# Shaping a minibinder for adenosylmethionine decarboxylase

The target is adenosylmethionine decarboxylase: MDARVTDQPQAVQAQPFAPGLHLLVDFWECRGLRDAEGIERTLREAAAACGATVLGVILHNFGEGAGITGVALLAESHISIHTWPETGYAALDLFMCGRCDPRGALPVLEAWFSPGRTRITEHRRG

The starting binder is: SYREEYAEMFDKMAEKVITKALKQYADKLSPEERKKVAAKMEAKAEKYKEEFEKKLKEEYDFSGDDPDEKHDIMSDMIDLLHKLYKERKEILS

Every structure and outcome here is a model's prediction, not an experimental finding.

## Helices 1 and 3 against the target's strands

Does P67S+K70R+I78F make this binder stickier in the model? Its Pro67 touches target Trp84, Lys70 meets target His82, and Ile78 rests on target Val71, Leu73 and His78. No, it is predicted to be far less sticky. No reliable pose emerges, perhaps because phenylalanine crowds the strands.

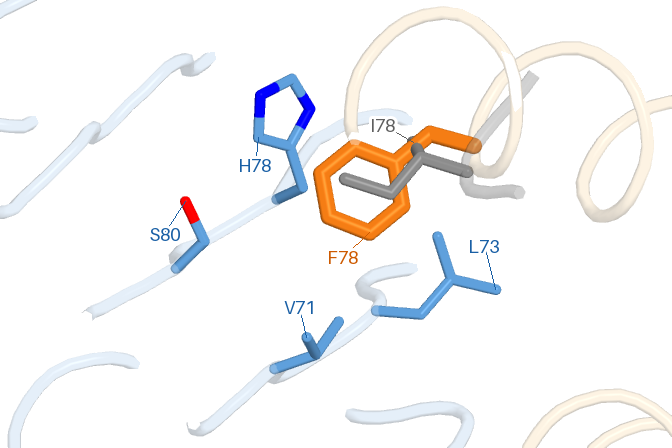
I78F beside target Val71, Leu73 and His78, with the old side chain gray, the new one orange and the target's residues blue. Throughout, dashed lines are the polar contacts of just the one model drawn; only those that persist from model to model count as bonds in the text.

Is Y6F+K20Q+K70M a stronger or weaker predicted binder than the parent sequence, the best design so far? The original residues touch target Phe62, Leu55 and His82, respectively. Weaker, says the model. Binder Phe6 and Gln20 keep their partners, but Met70 only grazes target His82, a possible cause.

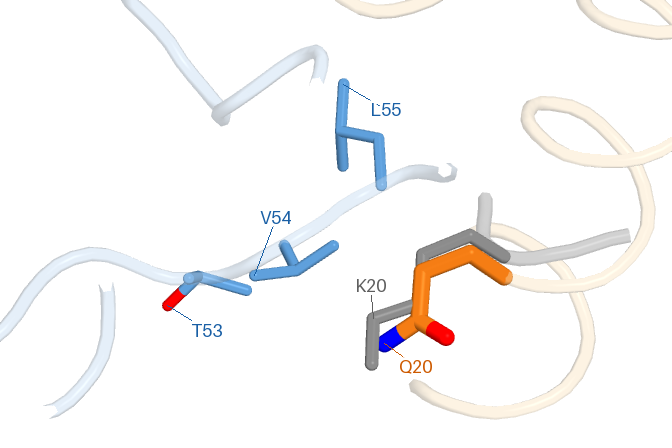
K20Q near target Thr53, Val54 and Leu55.

True or false: Y2D+M13R+I78L would boost predicted affinity? Besides Ile78, this replaces binder Tyr2, on target Phe62, and Met13, which spans target Gly56 to Ile58 and Leu73. False; computed affinity plummets. The pose becomes uncertain, plausibly because charges land on greasy surfaces.

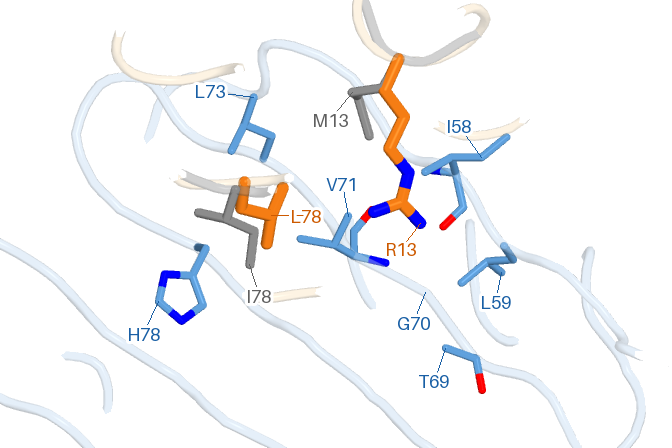
M13R and I78L near target Ile58, Val71 and Leu73.

Would Q24M+K70F+I78L be expected to bind less well? Binder Gln24 only brushes target Thr53, while Lys70 and Ile78 lean on the strands. Yes, far weaker binding is predicted. The mutant has no dependable pose and again carries Leu78, hinting that shape matters there.

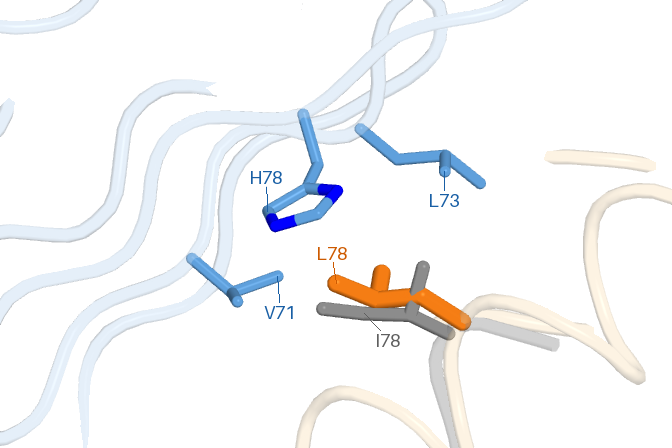
I78L beside target Val71, Leu73 and His78.

Does K20Q+E33Q+K70A make the modelled binder stickier? Its two lysines touch target Leu55 and His82, while Glu33 has no steady partner. No, it is predicted to be less sticky. Binder Ala70 loses its contact, probably for lack of reach, and Lys16 lets go of target Val57.

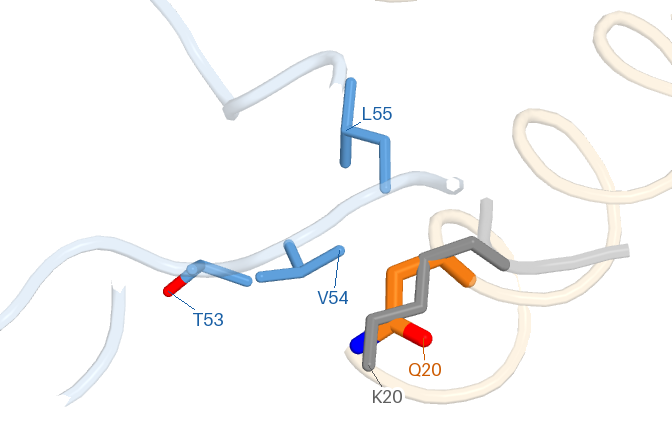
K20Q alongside target Thr53, Val54 and Leu55.

Is K12Y+M13L+K70L predicted to bind more strongly or more weakly? Binder Lys12 and Met13 share target Ile58, and Lys70 meets target His82. Far more weakly, by the model's account. Although binder Leu70 adds target Trp84, Leu13 misses target Leu73, and contacts elsewhere with target Val57 and Gly70 disappear. Methionine's length may help it bridge the strands.

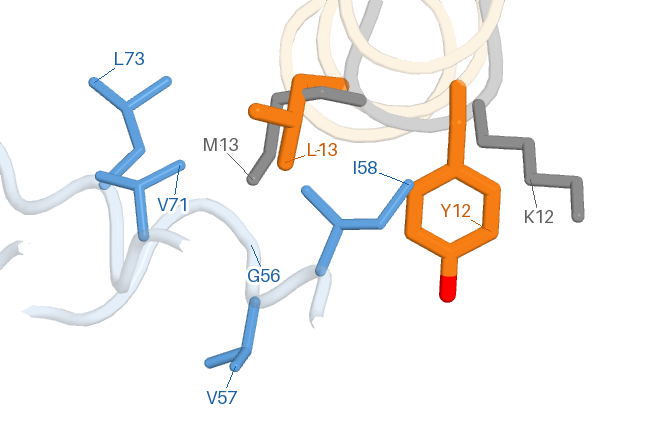
M13L and K12Y near target Gly56, Val57, Ile58 and Leu73.

True or false: E5K+M13Y+M74L would raise computed affinity? Binder Glu5 hydrogen-bonds to target His60, Met13 bridges the strands, and Met74 lies across target Thr69, Gly70 and Val71. False; predicted affinity falls steeply. No trustworthy pose remains, perhaps because a ring and a branched chain cannot mould to the surface as flexible methionines do.

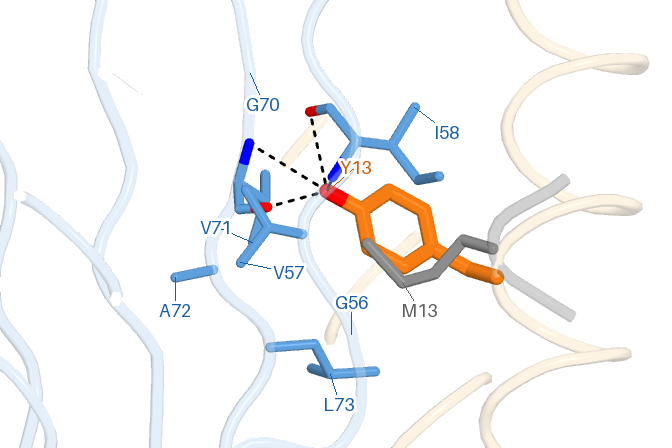
M13Y near target Ile58, Val71 and Leu73.

## Around target Trp84, His60 and Phe62

Would one anticipate weaker predicted binding from K16M+D65E+P67M? Binder Lys16 lies on target Gly56 and Val57, while Pro67 touches target Trp84 and Asp65 skims it. No, comparable binding is predicted, and the parent sequence stays. Both methionines keep the old contacts, suggesting that a nonpolar chain suffices, while Glu65 has no steady partner.

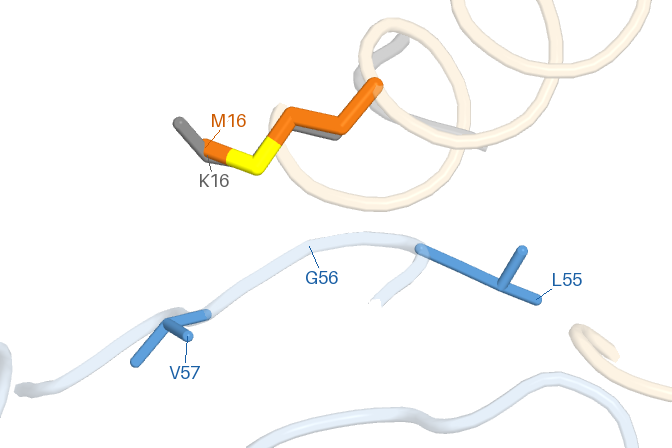
K16M beside target Leu55, Gly56 and Val57.

Does E5I+Y6D+P67G add predicted stickiness? Binder Glu5 bonds to target His60 and joins Tyr6 on target Phe62; Pro67 meets target Trp84. No, the mutant is modelled as much less sticky. It adopts a different pose, with Ile5's backbone hydrogen-bonding to target Leu59 and His60, while Asp6 and Gly67 hold nothing steadily. Lost packing against the target's aromatic rings may be responsible.

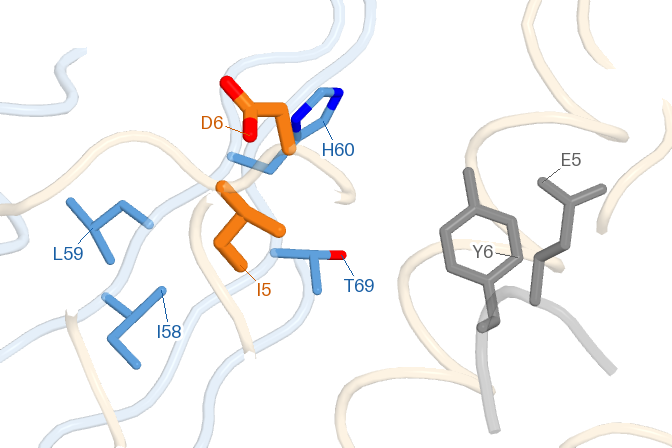
E5I and Y6D with target Ile58, Leu59 and His60.

Is M9T+K12I+H71W a stronger or weaker binder in the model? The replaced residues touch target His60, Ile58 and Asp93, respectively. Far weaker, it predicts. With no settled pose, the cause is unclear, though tryptophan may be too bulky beside target Asp93.

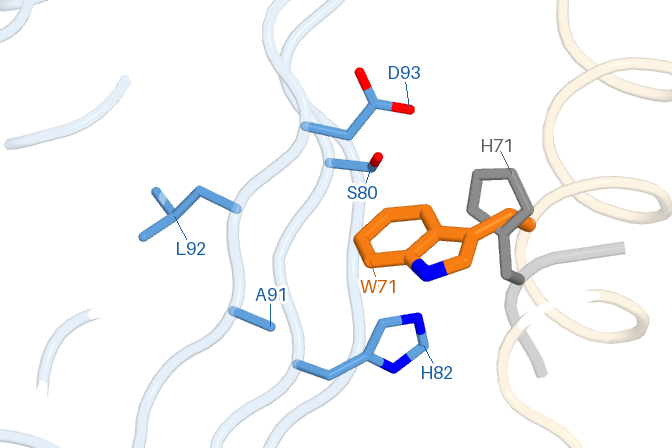
H71W near target Ser80, His82 and Asp93.

True or false: E5R+K20Y+P67A would lift predicted affinity? Binder Glu5 bonds to target His60, while Lys20 and Pro67 touch target Leu55 and Trp84. False; computed affinity goes down. Binder Tyr20 and Ala67 keep their partners, but Arg5 bonds to the backbone of target Asn61 instead, and Met74 loses target Gly70. The original hydrogen bond may be the more useful one.

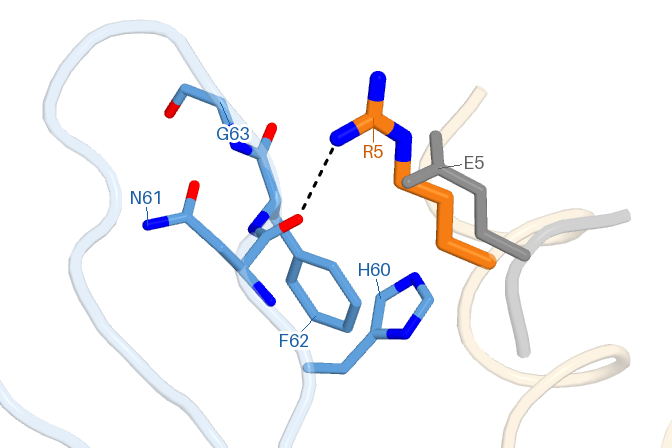
E5R beside target His60, Asn61 and Phe62.

Would E5D+M9E+K20I be expected to bind less well than the parent sequence? Binder Glu5 and Met9 both meet target His60, and Lys20 touches target Leu55. Yes, much weaker binding is predicted. The model cannot place this mutant reliably; aspartate may be too short for the hydrogen bond, and Glu9 puts a charge where methionine packs.

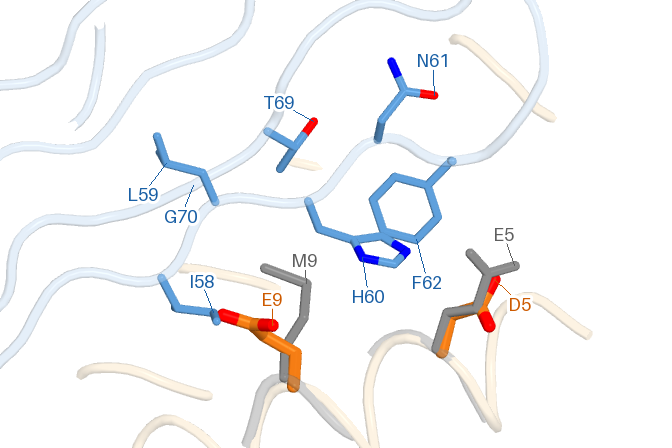
M9E and E5D near target Ile58, His60 and Phe62.

## The middle of helix 3

Does K16A+H71N+I78M make for a stickier modelled binder? Its Lys16 covers target Gly56 and Val57, His71 meets target Asp93, and Ile78 sits on the patch around target Val71. No, it is predicted to be far less sticky. No convincing pose appears, again suggesting that greasiness alone is insufficient at binder position 78, though the other mutations could be responsible.

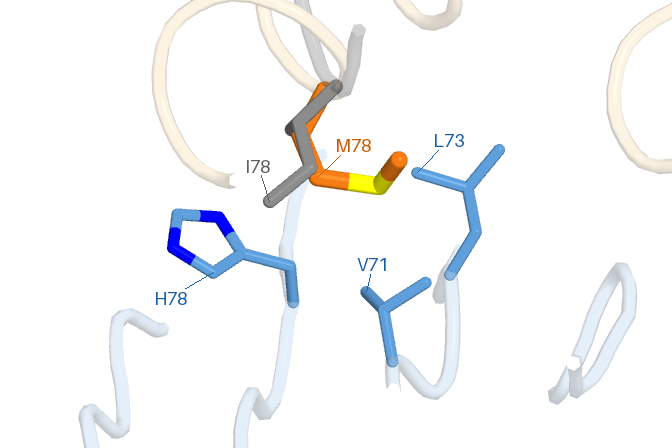
I78M beside target Val71, Leu73 and His78.

Is K70T+H71V+I78N a stronger or weaker predicted binder? The old residues touch target His82, Asp93 and the Val71 patch, respectively. Weaker, according to the model. Binder Thr70 and Val71 keep their partners and Lys16 gains target Ile58, but Asn78 loses target Val71 and Met74 loses target Gly70. A polar amide probably suits this oily patch poorly.

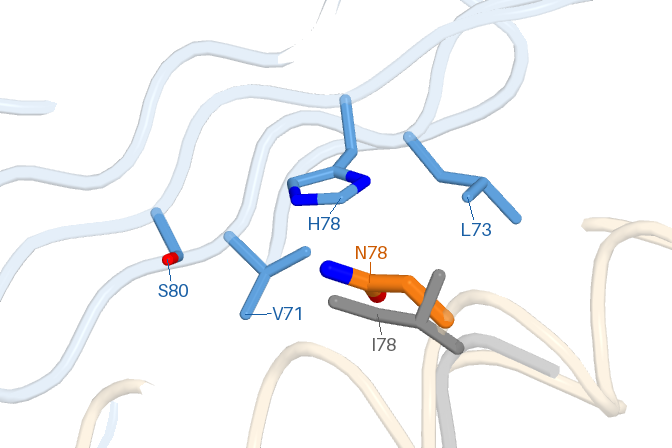
I78N near target Val71, Leu73 and His78.

## Around target Val57 and Leu73

True or false: K16Q+K55I+D76V would boost computed affinity? Binder Lys16 rests on target Gly56 and Val57; Lys55 and Asp76 make no lasting target contact. True, predicted affinity goes up, and this mutant becomes the parent sequence. Binder Gln16 hydrogen-bonds to the backbone of target Val57, although Met74 loses target Thr69. An amide suits exposed strand backbone and may explain the gain, but the other two mutations could contribute indirectly.

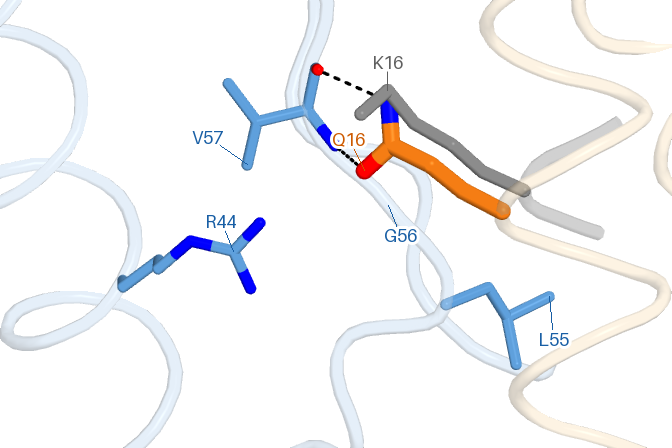
K16Q near target Arg44, Gly56 and Val57.

Would Y60F+S75Q+L81G be expected to bind less well than this new parent sequence? Of these binder residues, only Leu81 steadily touches the target, at Leu73. No, better binding is predicted, and all three mutations carry forward. Binder Gln75 brushes target His78, and Gly81 just grazes target Leu73. Binder Met74 regains target Thr69, while Lys12 and Met13 give up some packing along target Gly56 to Ile58. These contacts do not readily explain the improvement.

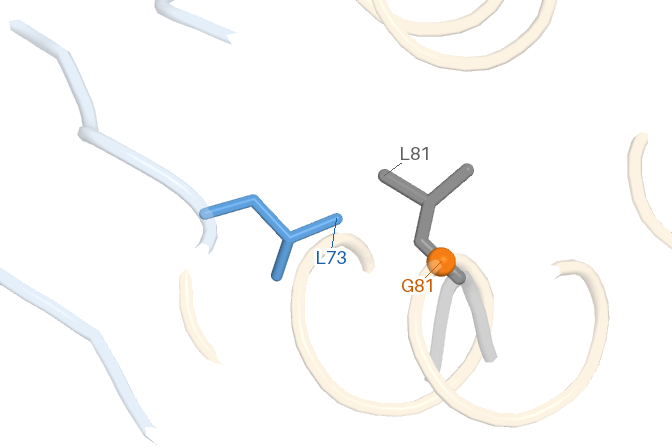
L81G beside target Leu73.

Does K12M+K20A+H82K make the binder stickier in the model? Its Lys12 skims target Ile58 and Lys20 touches target Leu55. Binder His82 nestles against target Leu73, Glu76 and Ser77, hydrogen-bonding to the backbone of Leu74 and Ser77. No, it is predicted to be far less sticky. Binder Ala20 keeps its partner, Met12 has no steady one, and Lys82 retains only target Leu73. Lysine probably cannot reproduce the hydrogen-bonding geometry of histidine's rigid ring.

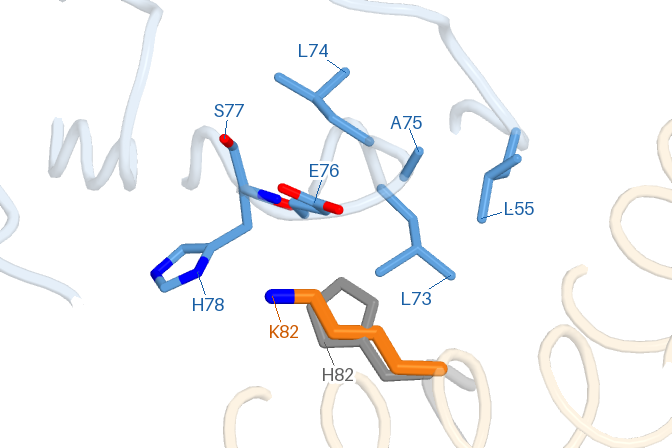
H82K near target Leu73, Leu74, Glu76 and Ser77.

## The whole interface

The best design overall combines K16Q+K55I+D76V with Y60F+S75Q+L81G: SYREEYAEMFDKMAEQVITKALKQYADKLSPEERKKVAAKMEAKAEKYKEEFEKILKEEFDFSGDDPDEKHDIMQVMIDLGHKLYKERKEILS

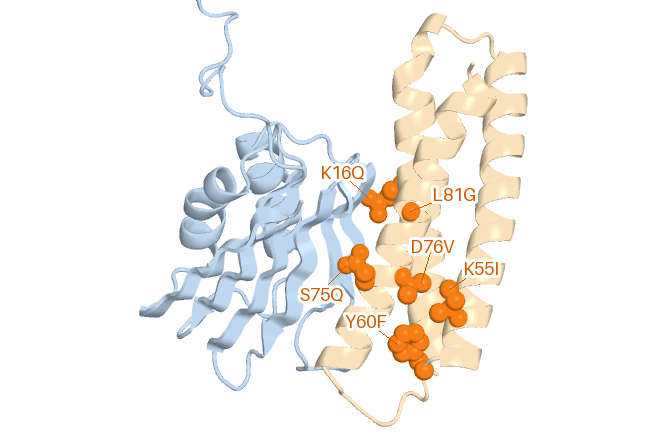
The final complex, with the target pale blue, the binder pale orange and side chains changed from the start as orange spheres.

This interface is modelled with confidence, but mutations always come in groups, so preferences at single positions are inferences. The predictions favor a nonpolar centre: flexible methionines at binder positions 9, 13 and 74, plus isoleucine at 78, covering the strands around target Ile58, Val71 and Leu73. Aromatic rings flank it, with binder Tyr2 and Tyr6 on target Phe62 and binder Tyr85 on target Leu55.

Around that centre, they favor well-placed hydrogen bonds: binder Glu5 to target His60, binder Gln16 to target Arg44 and the Val57 backbone, and binder His82 to the target's Leu74 and Ser77 backbone. Binder Lys70, which ends up on target Phe62, also seems worth keeping. They disfavor mutants that put charges or bulky rings in the centre, reshape Ile78, or give up the hydrogen bonds of binder Glu5 and His82.